The binder covers a patch made mostly of loops, where aromatic and greasy side chains lie among acidic ones. The patch belongs to a DUF551 domain-containing protein from Morganellaceae, and the binder is an antibody Fv.

Target sequence: MMDRLTPLGTPIKWTNVKDGLPEIDTPVLVLSNGFQKIGFYYPENEDDKTTFINDEHLWEVLTEVTHWMYLPDYPDDMEQES

Starting design: VH: QVQLQQSGAELVKPGASVKLSCKASGYTFTNHYMYWVKQRPGQGLEWIGEIYPQIGTTNFNEKFKSKATLTVDKSSSTAYMQLSSLTSEDSAVYYCTRLTPRNYWGQGTLVTVSA VL: DIQMTQSPASLSVSVGETVTITCRASENIGDFLAWYQQKQGKSPQLLVYAASRLYDGVPSRFSGSGSGTQYSLKINSLQSEDFGSYYCQHVYSKPLTFGGGTKLEIK

A model of the two together, with the target as the first chain:
Amino acid sequence: MMDRLTPLGTPIKWTNVKDGLPEIDTPVLVLSNGFQKIGFYYPENEDDKTTFINDEHLWEVLTEVTHWMYLPDYPDDMEQES
Amino acid sequence: QVQLQQSGAELVKPGASVKLSCKASGYTFTNHYMYWVKQRPGQGLEWIGEIYPQIGTTNFNEKFKSKATLTVDKSSSTAYMQLSSLTSEDSAVYYCTRLTPRNYWGQGTLVTVSA
Amino acid sequence: DIQMTQSPASLSVSVGETVTITCRASENIGDFLAWYQQKQGKSPQLLVYAASRLYDGVPSRFSGSGSGTQYSLKINSLQSEDFGSYYCQHVYSKPLTFGGGTKLEIK
Repeated sequence: MMDRLTPLGTPIKWTNVKDGLPEIDTPVLVLSNGFQKIGFYYPENEDDKTTFINDEHLWEVLTEVTHWMYLPDYPDDMEQES
Repeated sequence: QVQLQQSGAELVKPGASVKLSCKASGYTFTNHYMYWVKQRPGQGLEWIGEIYPQIGTTNFNEKFKSKATLTVDKSSSTAYMQLSSLTSEDSAVYYCTRLTPRNYWGQGTLVTVSA
Repeated sequence: DIQMTQSPASLSVSVGETVTITCRASENIGDFLAWYQQKQGKSPQLLVYAASRLYDGVPSRFSGSGSGTQYSLKINSLQSEDFGSYYCQHVYSKPLTFGGGTKLEIK
């Protein structure tokens, strides 16, 4: 797996769902059928590692999710700026 | 464990404003949209609008755009809805709710507008 | 706006009966349809999302079906705790419109 870096040298790293899963109520970036989407891990049962719920379109079920990563933090200079 | 605790009932006069609160606990408040819903007797449920607490962006049902103002206080994990220029049509129970990915509703706040 | 026409408006039934409530959308909503139960004096509670997916903790006697513009909620073998009001809601586009509701009463 080739690691890609941001301009600041921080690695961009996808996690395969087979290697780990995010917390249920945490929005994450996912690969769903090859497309990047924001979603929540939403297992239908204990063995379900690939079902997520789309954050951008209410209750759209994202199937065949293969990878995920945490979203970056919002920029520090965003709040209370005018 | 997730709870949405809403403020108590309001009895207000026509033309006044009221500010309703919804305190969230048991989840990361800034990670989820908060929605507001109106229920009048015999009129069913109406979606008012939504706010994303992380950045404060809102979307409204056009019917409520001039009536309702949505804000949050991230430090107290509390969402607010202010209703302005109250009329008898605004008498209702108002709910806050988190719709997705898991669904939670506040207990509702009764607003009564009485001449 | 997408209008949701829910029927019947009220229904008087006995425990053990099977009930079907319908919801028609004024345009295709692509299975972006939720069903809620609201008991007297309580807030709504989600039963079904994505037209047919049962929400966690909801008894299997509840089921949702339909596609396009026509959707149904079915309650098999009605229990005493199932009496109350039921609402559909589309979440296809904003505004997120609810149906008019169905009041389910004991006969």

Numbering runs sequentially along each chain. Antibody residues are marked heavy or light, and unmarked residues are the target's. All structures and binding changes here come from computer prediction, not measurement. Each variant is compared with the parent sequence, the best design up to that point.

## Variant 1: Around the rim

What happens with leucine in place of heavy Asn31, aspartate in place of light Phe32 and serine in place of light Arg53?

Result: Predicted binding is weaker. Heavy Leu31 still rests on Pro27, but light Ser53 gives up the salt bridge to Glu44 and the contact with Val61. Light Asp32 hydrogen-bonds to His57 and leaves Glu60, which would probably repel it.

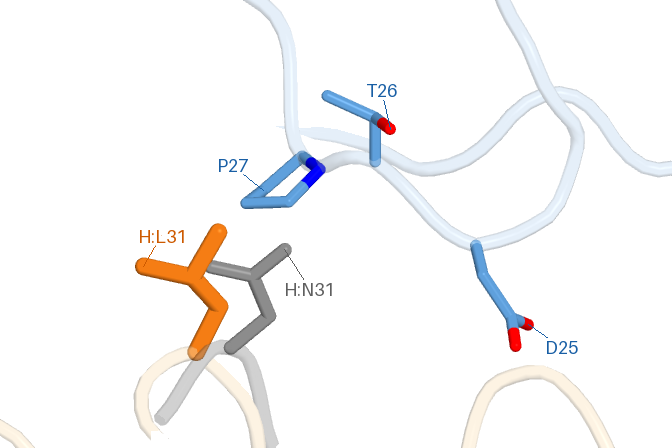
Leucine in place of heavy Asn31 near Asp25, Thr26 and Pro27, with the old side chain gray, the new one orange and target residues blue. These views use one predicted model apiece and draw its polar contacts as dashes; some don't hold up in repeat predictions, and the text doesn't count them.

## Variant 2: Charges near Leu58

What about aspartate in place of heavy Thr100, lysine in place of light Phe32 and leucine in place of light Val91?

Result: The variant comes out behind in the prediction. Light Lys32 pairs with Glu60 but loses His57, while light Leu91 keeps valine's contacts. Heavy Asp100, Tyr35 and Leu99 all lose touch with Leu58, and uncovering that greasy residue may outweigh the new salt bridge.

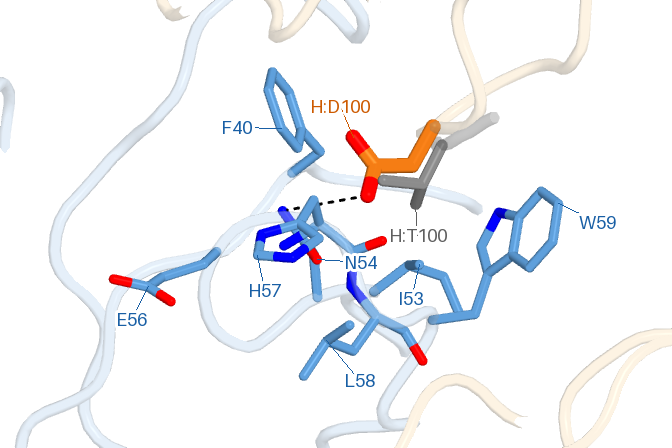
Aspartate in place of heavy Thr100 near His57, Leu58 and Trp59.

## Variant 3: Heavy CDR3

Can this loop take lysine in place of heavy Leu99, tryptophan in place of heavy Pro101 and aspartate in place of heavy Arg102?

Result: Predicted affinity is far lower. The original residues touch Leu58, Phe40 and Tyr42, but the variant cannot be placed reliably, so its contacts explain nothing.

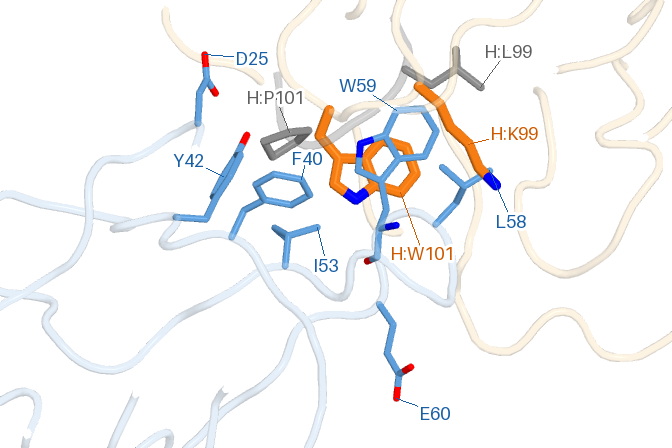
Heavy Trp101 and Lys99, laid onto the parent's pose, near Phe40, Tyr42 and Leu58.

## Variant 4: Two arginines

What follows from histidine in place of heavy Arg98 and isoleucine in place of both heavy Arg102 and light Tyr55?

Result: This is expected to be a weaker binder. The salt bridge from heavy Arg98 to Asp25 disappears, as does the hydrogen bond from heavy Arg102 to Tyr42. No new side chain makes steady contact. Heavy Thr28 and Asn31 take over from heavy His32 at Asp25, apparently without making up the loss.

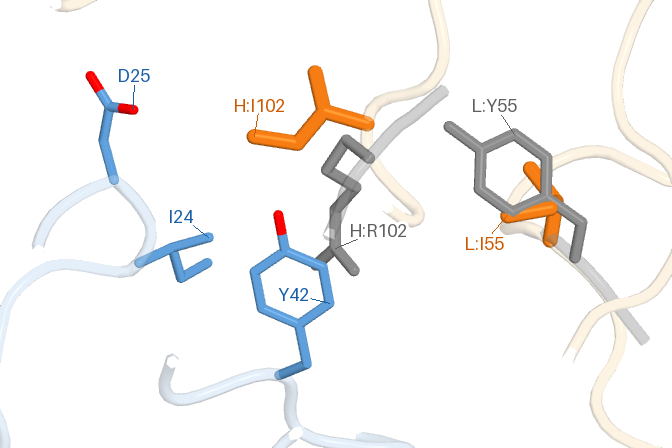
Heavy Ile102 and light Ile55 near Ile24, Asp25 and Tyr42.

## Variant 5: Aromatic rings

How do phenylalanine in place of heavy Asn31, tyrosine in place of heavy Leu99 and valine in place of light Tyr55 fare?

Result: The set is predicted to be neutral. Heavy Phe31 adds Thr26 to its Pro27 contact, heavy Tyr99 trades Leu58 for Trp59, and light position 55 still only grazes Tyr42. Gains and losses may cancel.

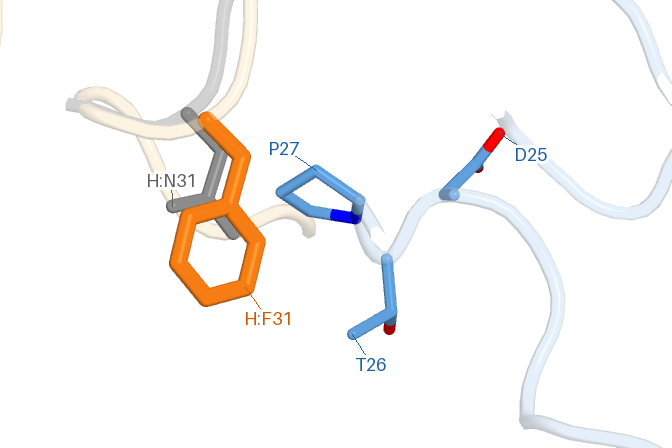
Phenylalanine in place of heavy Asn31 beside Thr26 and Pro27.

## Variant 6: Proline and light CDR2

What of asparagine in place of heavy Pro101, tryptophan in place of light Ala50 and lysine in place of light Arg53?

Result: The combination is predicted to be strongly deleterious. No trustworthy pose emerges. Proline's ring may be needed against Phe40 and Tyr42, or tryptophan may crowd Trp59 and Val61, but these possibilities cannot be separated.

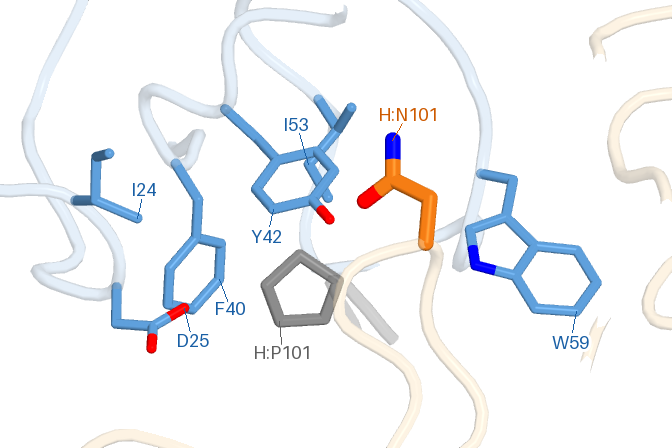
Asparagine in place of heavy Pro101 near Phe40, Tyr42 and Trp59.

## Variant 7: Smaller side chains

What do alanine in place of heavy Tyr35 and isoleucine in place of heavy Arg102 do?

Result: Predicted affinity is lower. Alanine cannot reach Leu58 as the tyrosine does, and heavy Ile102 exchanges the hydrogen bond to Tyr42 for packing against Ile24. Either loss could be responsible.

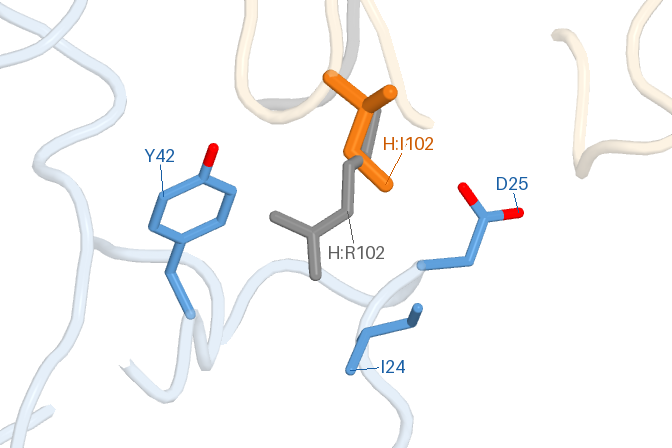
Isoleucine in place of heavy Arg102 near Ile24 and Tyr42.

## Variant 8: Beside Leu58 and Trp59

What if the light chain has isoleucine in place of Tyr49 and tyrosine in place of Leu96?

Result: The variant comes out ahead in the prediction and becomes the parent sequence. Light Ile49, in the framework, still meets Tyr42 and Trp59, and light Tyr96 still meets Leu58. A snugger fit is plausible, but the unchanged partners do not explain the gain.

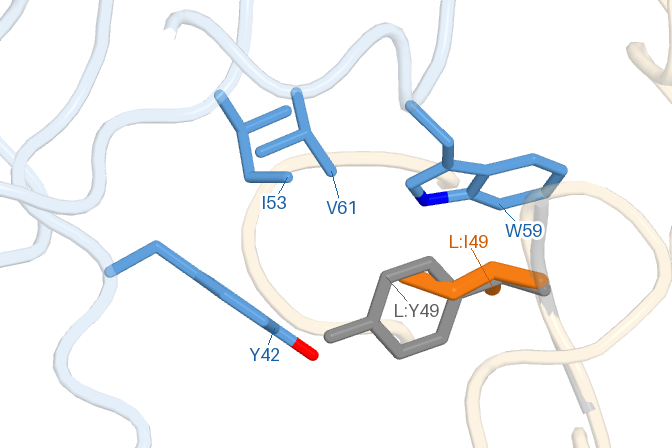
Isoleucine in place of light Tyr49 near Tyr42, Trp59 and Val61.

## Variant 9: Both CDR3 loops

How does the design respond to leucine in place of heavy Arg98 and alanine in place of light Tyr92?

Result: Predicted binding is much weaker. Light position 92 has no steady contact before or after, whereas heavy Leu98 forfeits the salt bridge to Asp25. That lost charge pair is the likelier cause.

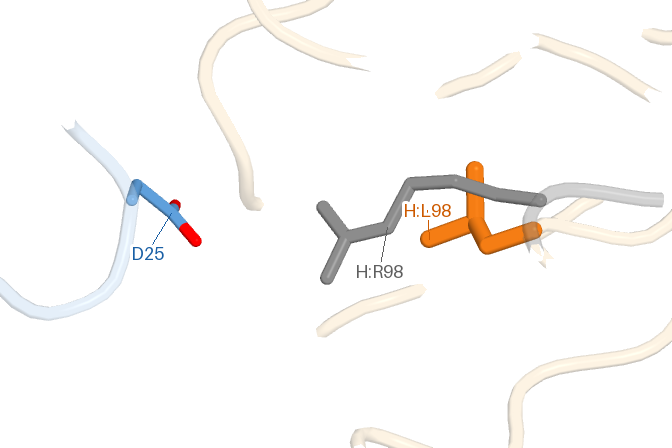
Leucine in place of heavy Arg98 near Asp25.

## Variant 10: Polar exchanges

What comes of aspartate in place of heavy Asn31 and asparagine in place of heavy Thr100?

Result: This is expected to be a stronger binder, and both substitutions are carried forward. Heavy Asp31 stays on Pro27. Where threonine only packs, heavy Asn100 hydrogen-bonds to the backbone of Asn54 and Trp59 while still touching Leu58. Heavy Pro101 gains contacts too. The amide, able to donate and accept hydrogen bonds, may anchor the loop, though it is not tested alone.

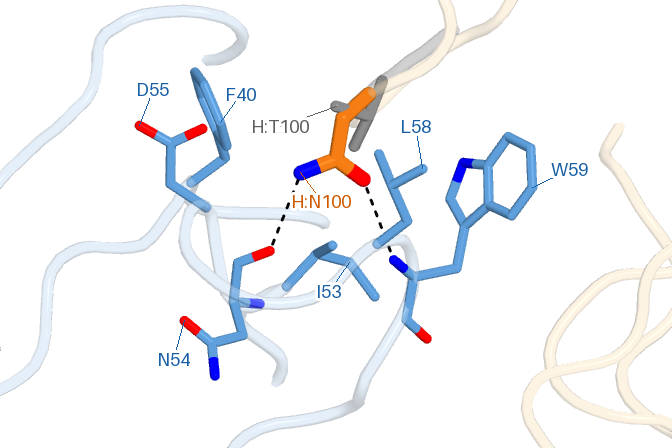
Asparagine in place of heavy Thr100 near Asn54, Leu58 and Trp59.

## Variant 11: Three loops

What about leucine in place of heavy Tyr52, arginine in place of heavy Leu99 and proline in place of light Ala34?

Result: The variant falls far behind in the prediction. Heavy Leu52 still skims Tyr74, and light Pro34 still touches Trp59. Heavy Arg99 bonds to the Asp55 backbone but stops packing against Trp59. A charge beside Leu58 may be costly, or proline may strain the light chain.

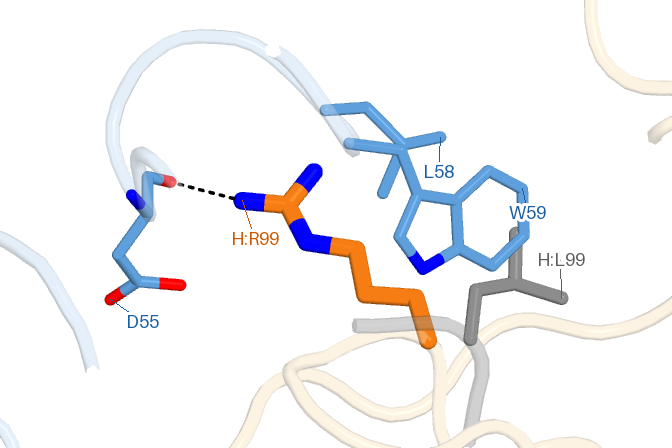
Arginine in place of heavy Leu99 near Asp55, Leu58 and Trp59.

## Variant 12: Light-chain packing

How does the light chain fare with tyrosine in place of Ile49, alanine in place of Val91 and phenylalanine in place of Tyr96?

Result: Predicted affinity is about the same. Light Tyr49 reaches Tyr42 and Ile53 as well as Trp59, and the other two keep their partners. Trp59 gains light-chain contacts and loses heavy-chain ones. Isoleucine at light 49 thus seems dispensable in this combination.

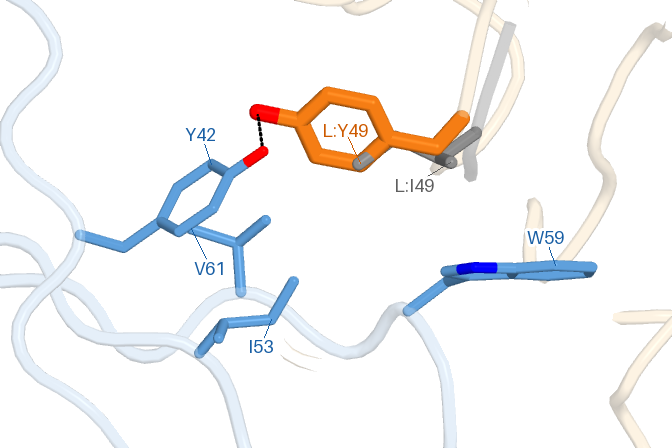
Tyrosine in place of light Ile49 near Tyr42, Ile53 and Trp59.

## Variant 13: Moving a hydroxyl

Do tyrosine in place of light Phe32 and phenylalanine in place of light Tyr92 matter?

Result: Predicted binding is essentially unchanged. Light Tyr32 keeps a ring against His57 and Glu60 and adds a hydrogen bond to Glu60. Light Phe92 loses the parent's backbone bond to His57, perhaps offsetting that addition.

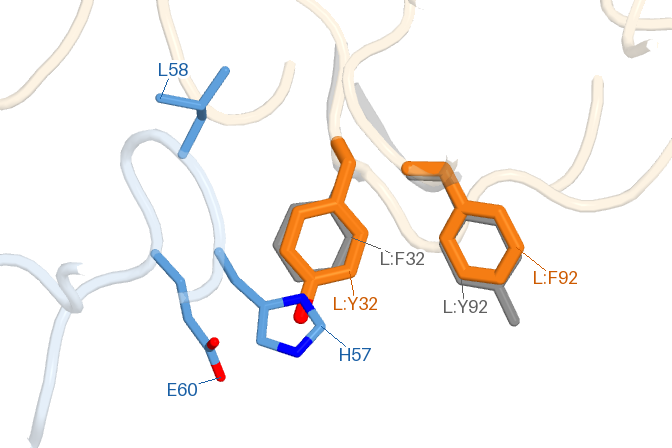
Light Tyr32 and Phe92 near His57, Leu58 and Glu60.

## Variant 14: Heavy 98 and light 32

What happens with leucine in place of heavy Arg98 and glutamine in place of light Phe32?

Result: A much weaker binder is expected. Light Gln32 bonds to the Leu58 backbone but abandons His57 and Glu60. Asp25 again loses its salt bridge, and this second large drop with heavy Leu98 strengthens the case for arginine.

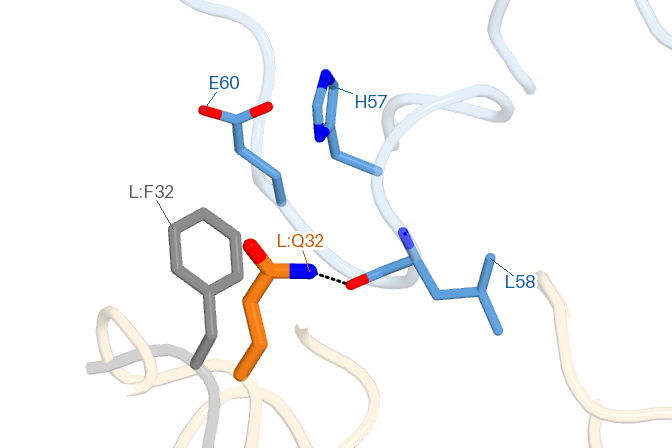
Glutamine in place of light Phe32 near His57, Leu58 and Glu60.

## Variant 15: Around His57 and Leu58

What do isoleucine in place of heavy Leu99 and serine in place of both light Val91 and light Tyr92 bring?

Result: The trio is predicted to be beneficial and joins the parent sequence. Light Ser91 keeps valine's packing against Leu58 and Trp59 and adds hydrogen bonds to His57 and the Leu58 backbone, while light Ser92 merely brushes His57. Heavy Ile99 holds Leu58 but releases Trp59, and heavy Asn100 shifts toward Phe40. A small hydroxyl meeting exposed backbone could explain the gain, though no substitution is isolated.

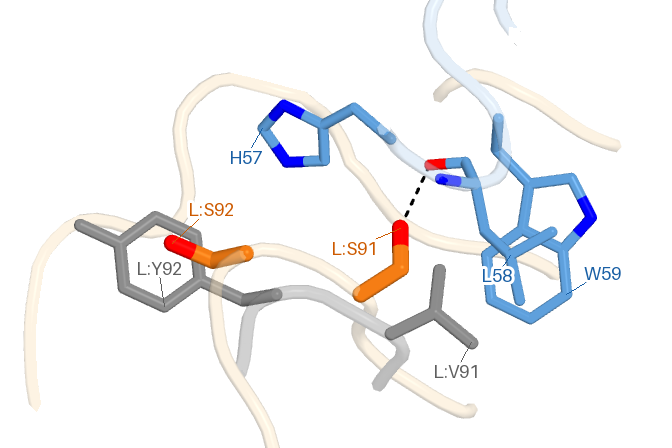
Light Ser91 and Ser92 near His57, Leu58 and Trp59.

## Variant 16: Positive charges

How does this acidic surface receive arginine in place of heavy His32 and lysine in place of light Phe32?

Result: Predicted affinity drops sharply. Heavy Arg32 keeps histidine's bond to the Asp25 backbone and its Phe40 contact, but heavy Arg98 loses its salt bridge, perhaps displaced by the neighbouring positive charge. Light Lys32 touches Glu60 and loses His57.

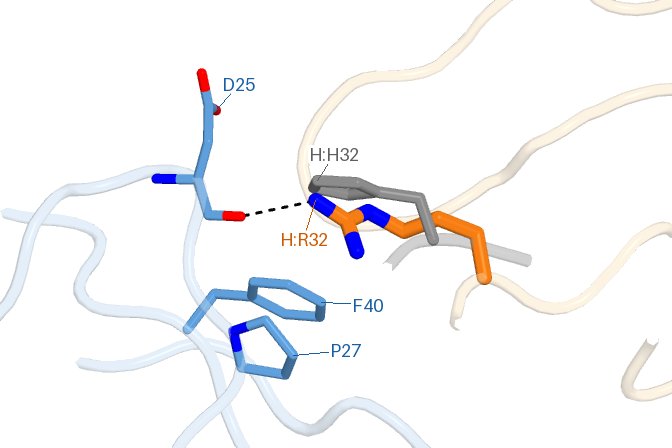
Arginine in place of heavy His32 near Asp25, Pro27 and Phe40.

## What the target wants

Variant 15 is the best design, with a confidently modelled interface and predicted binding far stronger than at the start. It carries heavy Asp31, Ile99 and Asn100 and light Ile49, Ser91, Ser92 and Tyr96.

Final design: VH: QVQLQQSGAELVKPGASVKLSCKASGYTFTDHYMYWVKQRPGQGLEWIGEIYPQIGTTNFNEKFKSKATLTVDKSSSTAYMQLSSLTSEDSAVYYCTRINPRNYWGQGTLVTVSA VL: DIQMTQSPASLSVSVGETVTITCRASENIGDFLAWYQQKQGKSPQLLVIAASRLYDGVPSRFSGSGSGTQYSLKINSLQSEDFGSYYCQHSSSKPYTFGGGTKLEIK

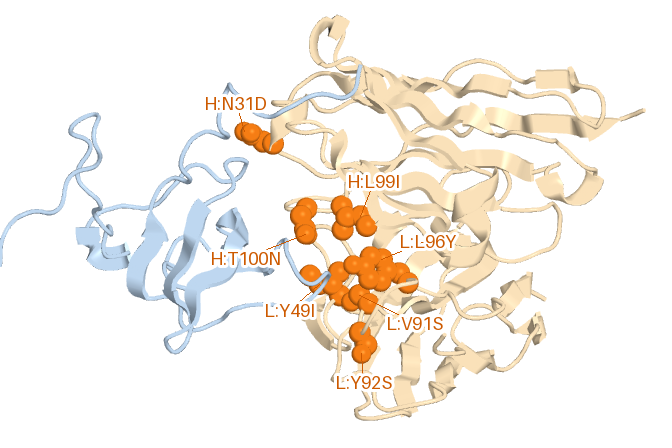
The final complex, with the target pale blue, the binder pale orange and side chains that differ from the start as orange spheres.

The predictions favor enclosing Leu58 and Trp59 with uncharged side chains: heavy Tyr35 and Ile99 and a ring at light 96 against the leucine, and isoleucine or tyrosine at light 49 against the tryptophan. Alongside, they favor small, neutral hydrogen-bonding residues, with light Ser91 at the His57 and Leu58 stretch and heavy Asn100 at Asp55. They also favor heavy Arg98 paired with Asp25, light Arg53 with Glu44, heavy His32 and Pro101 against Phe40, and an aromatic light 32 over His57 and Glu60.

Because substitutions come in groups, these preferences remain inferences. The clearest thing to avoid is breaking the Asp25 salt bridge, since every variant that loses it falls behind in the prediction. The predictions also discourage replacing heavy Pro101 or Arg102, and adding charge at heavy 32, 99 or 100 or light 32, even positive charge on this acidic target.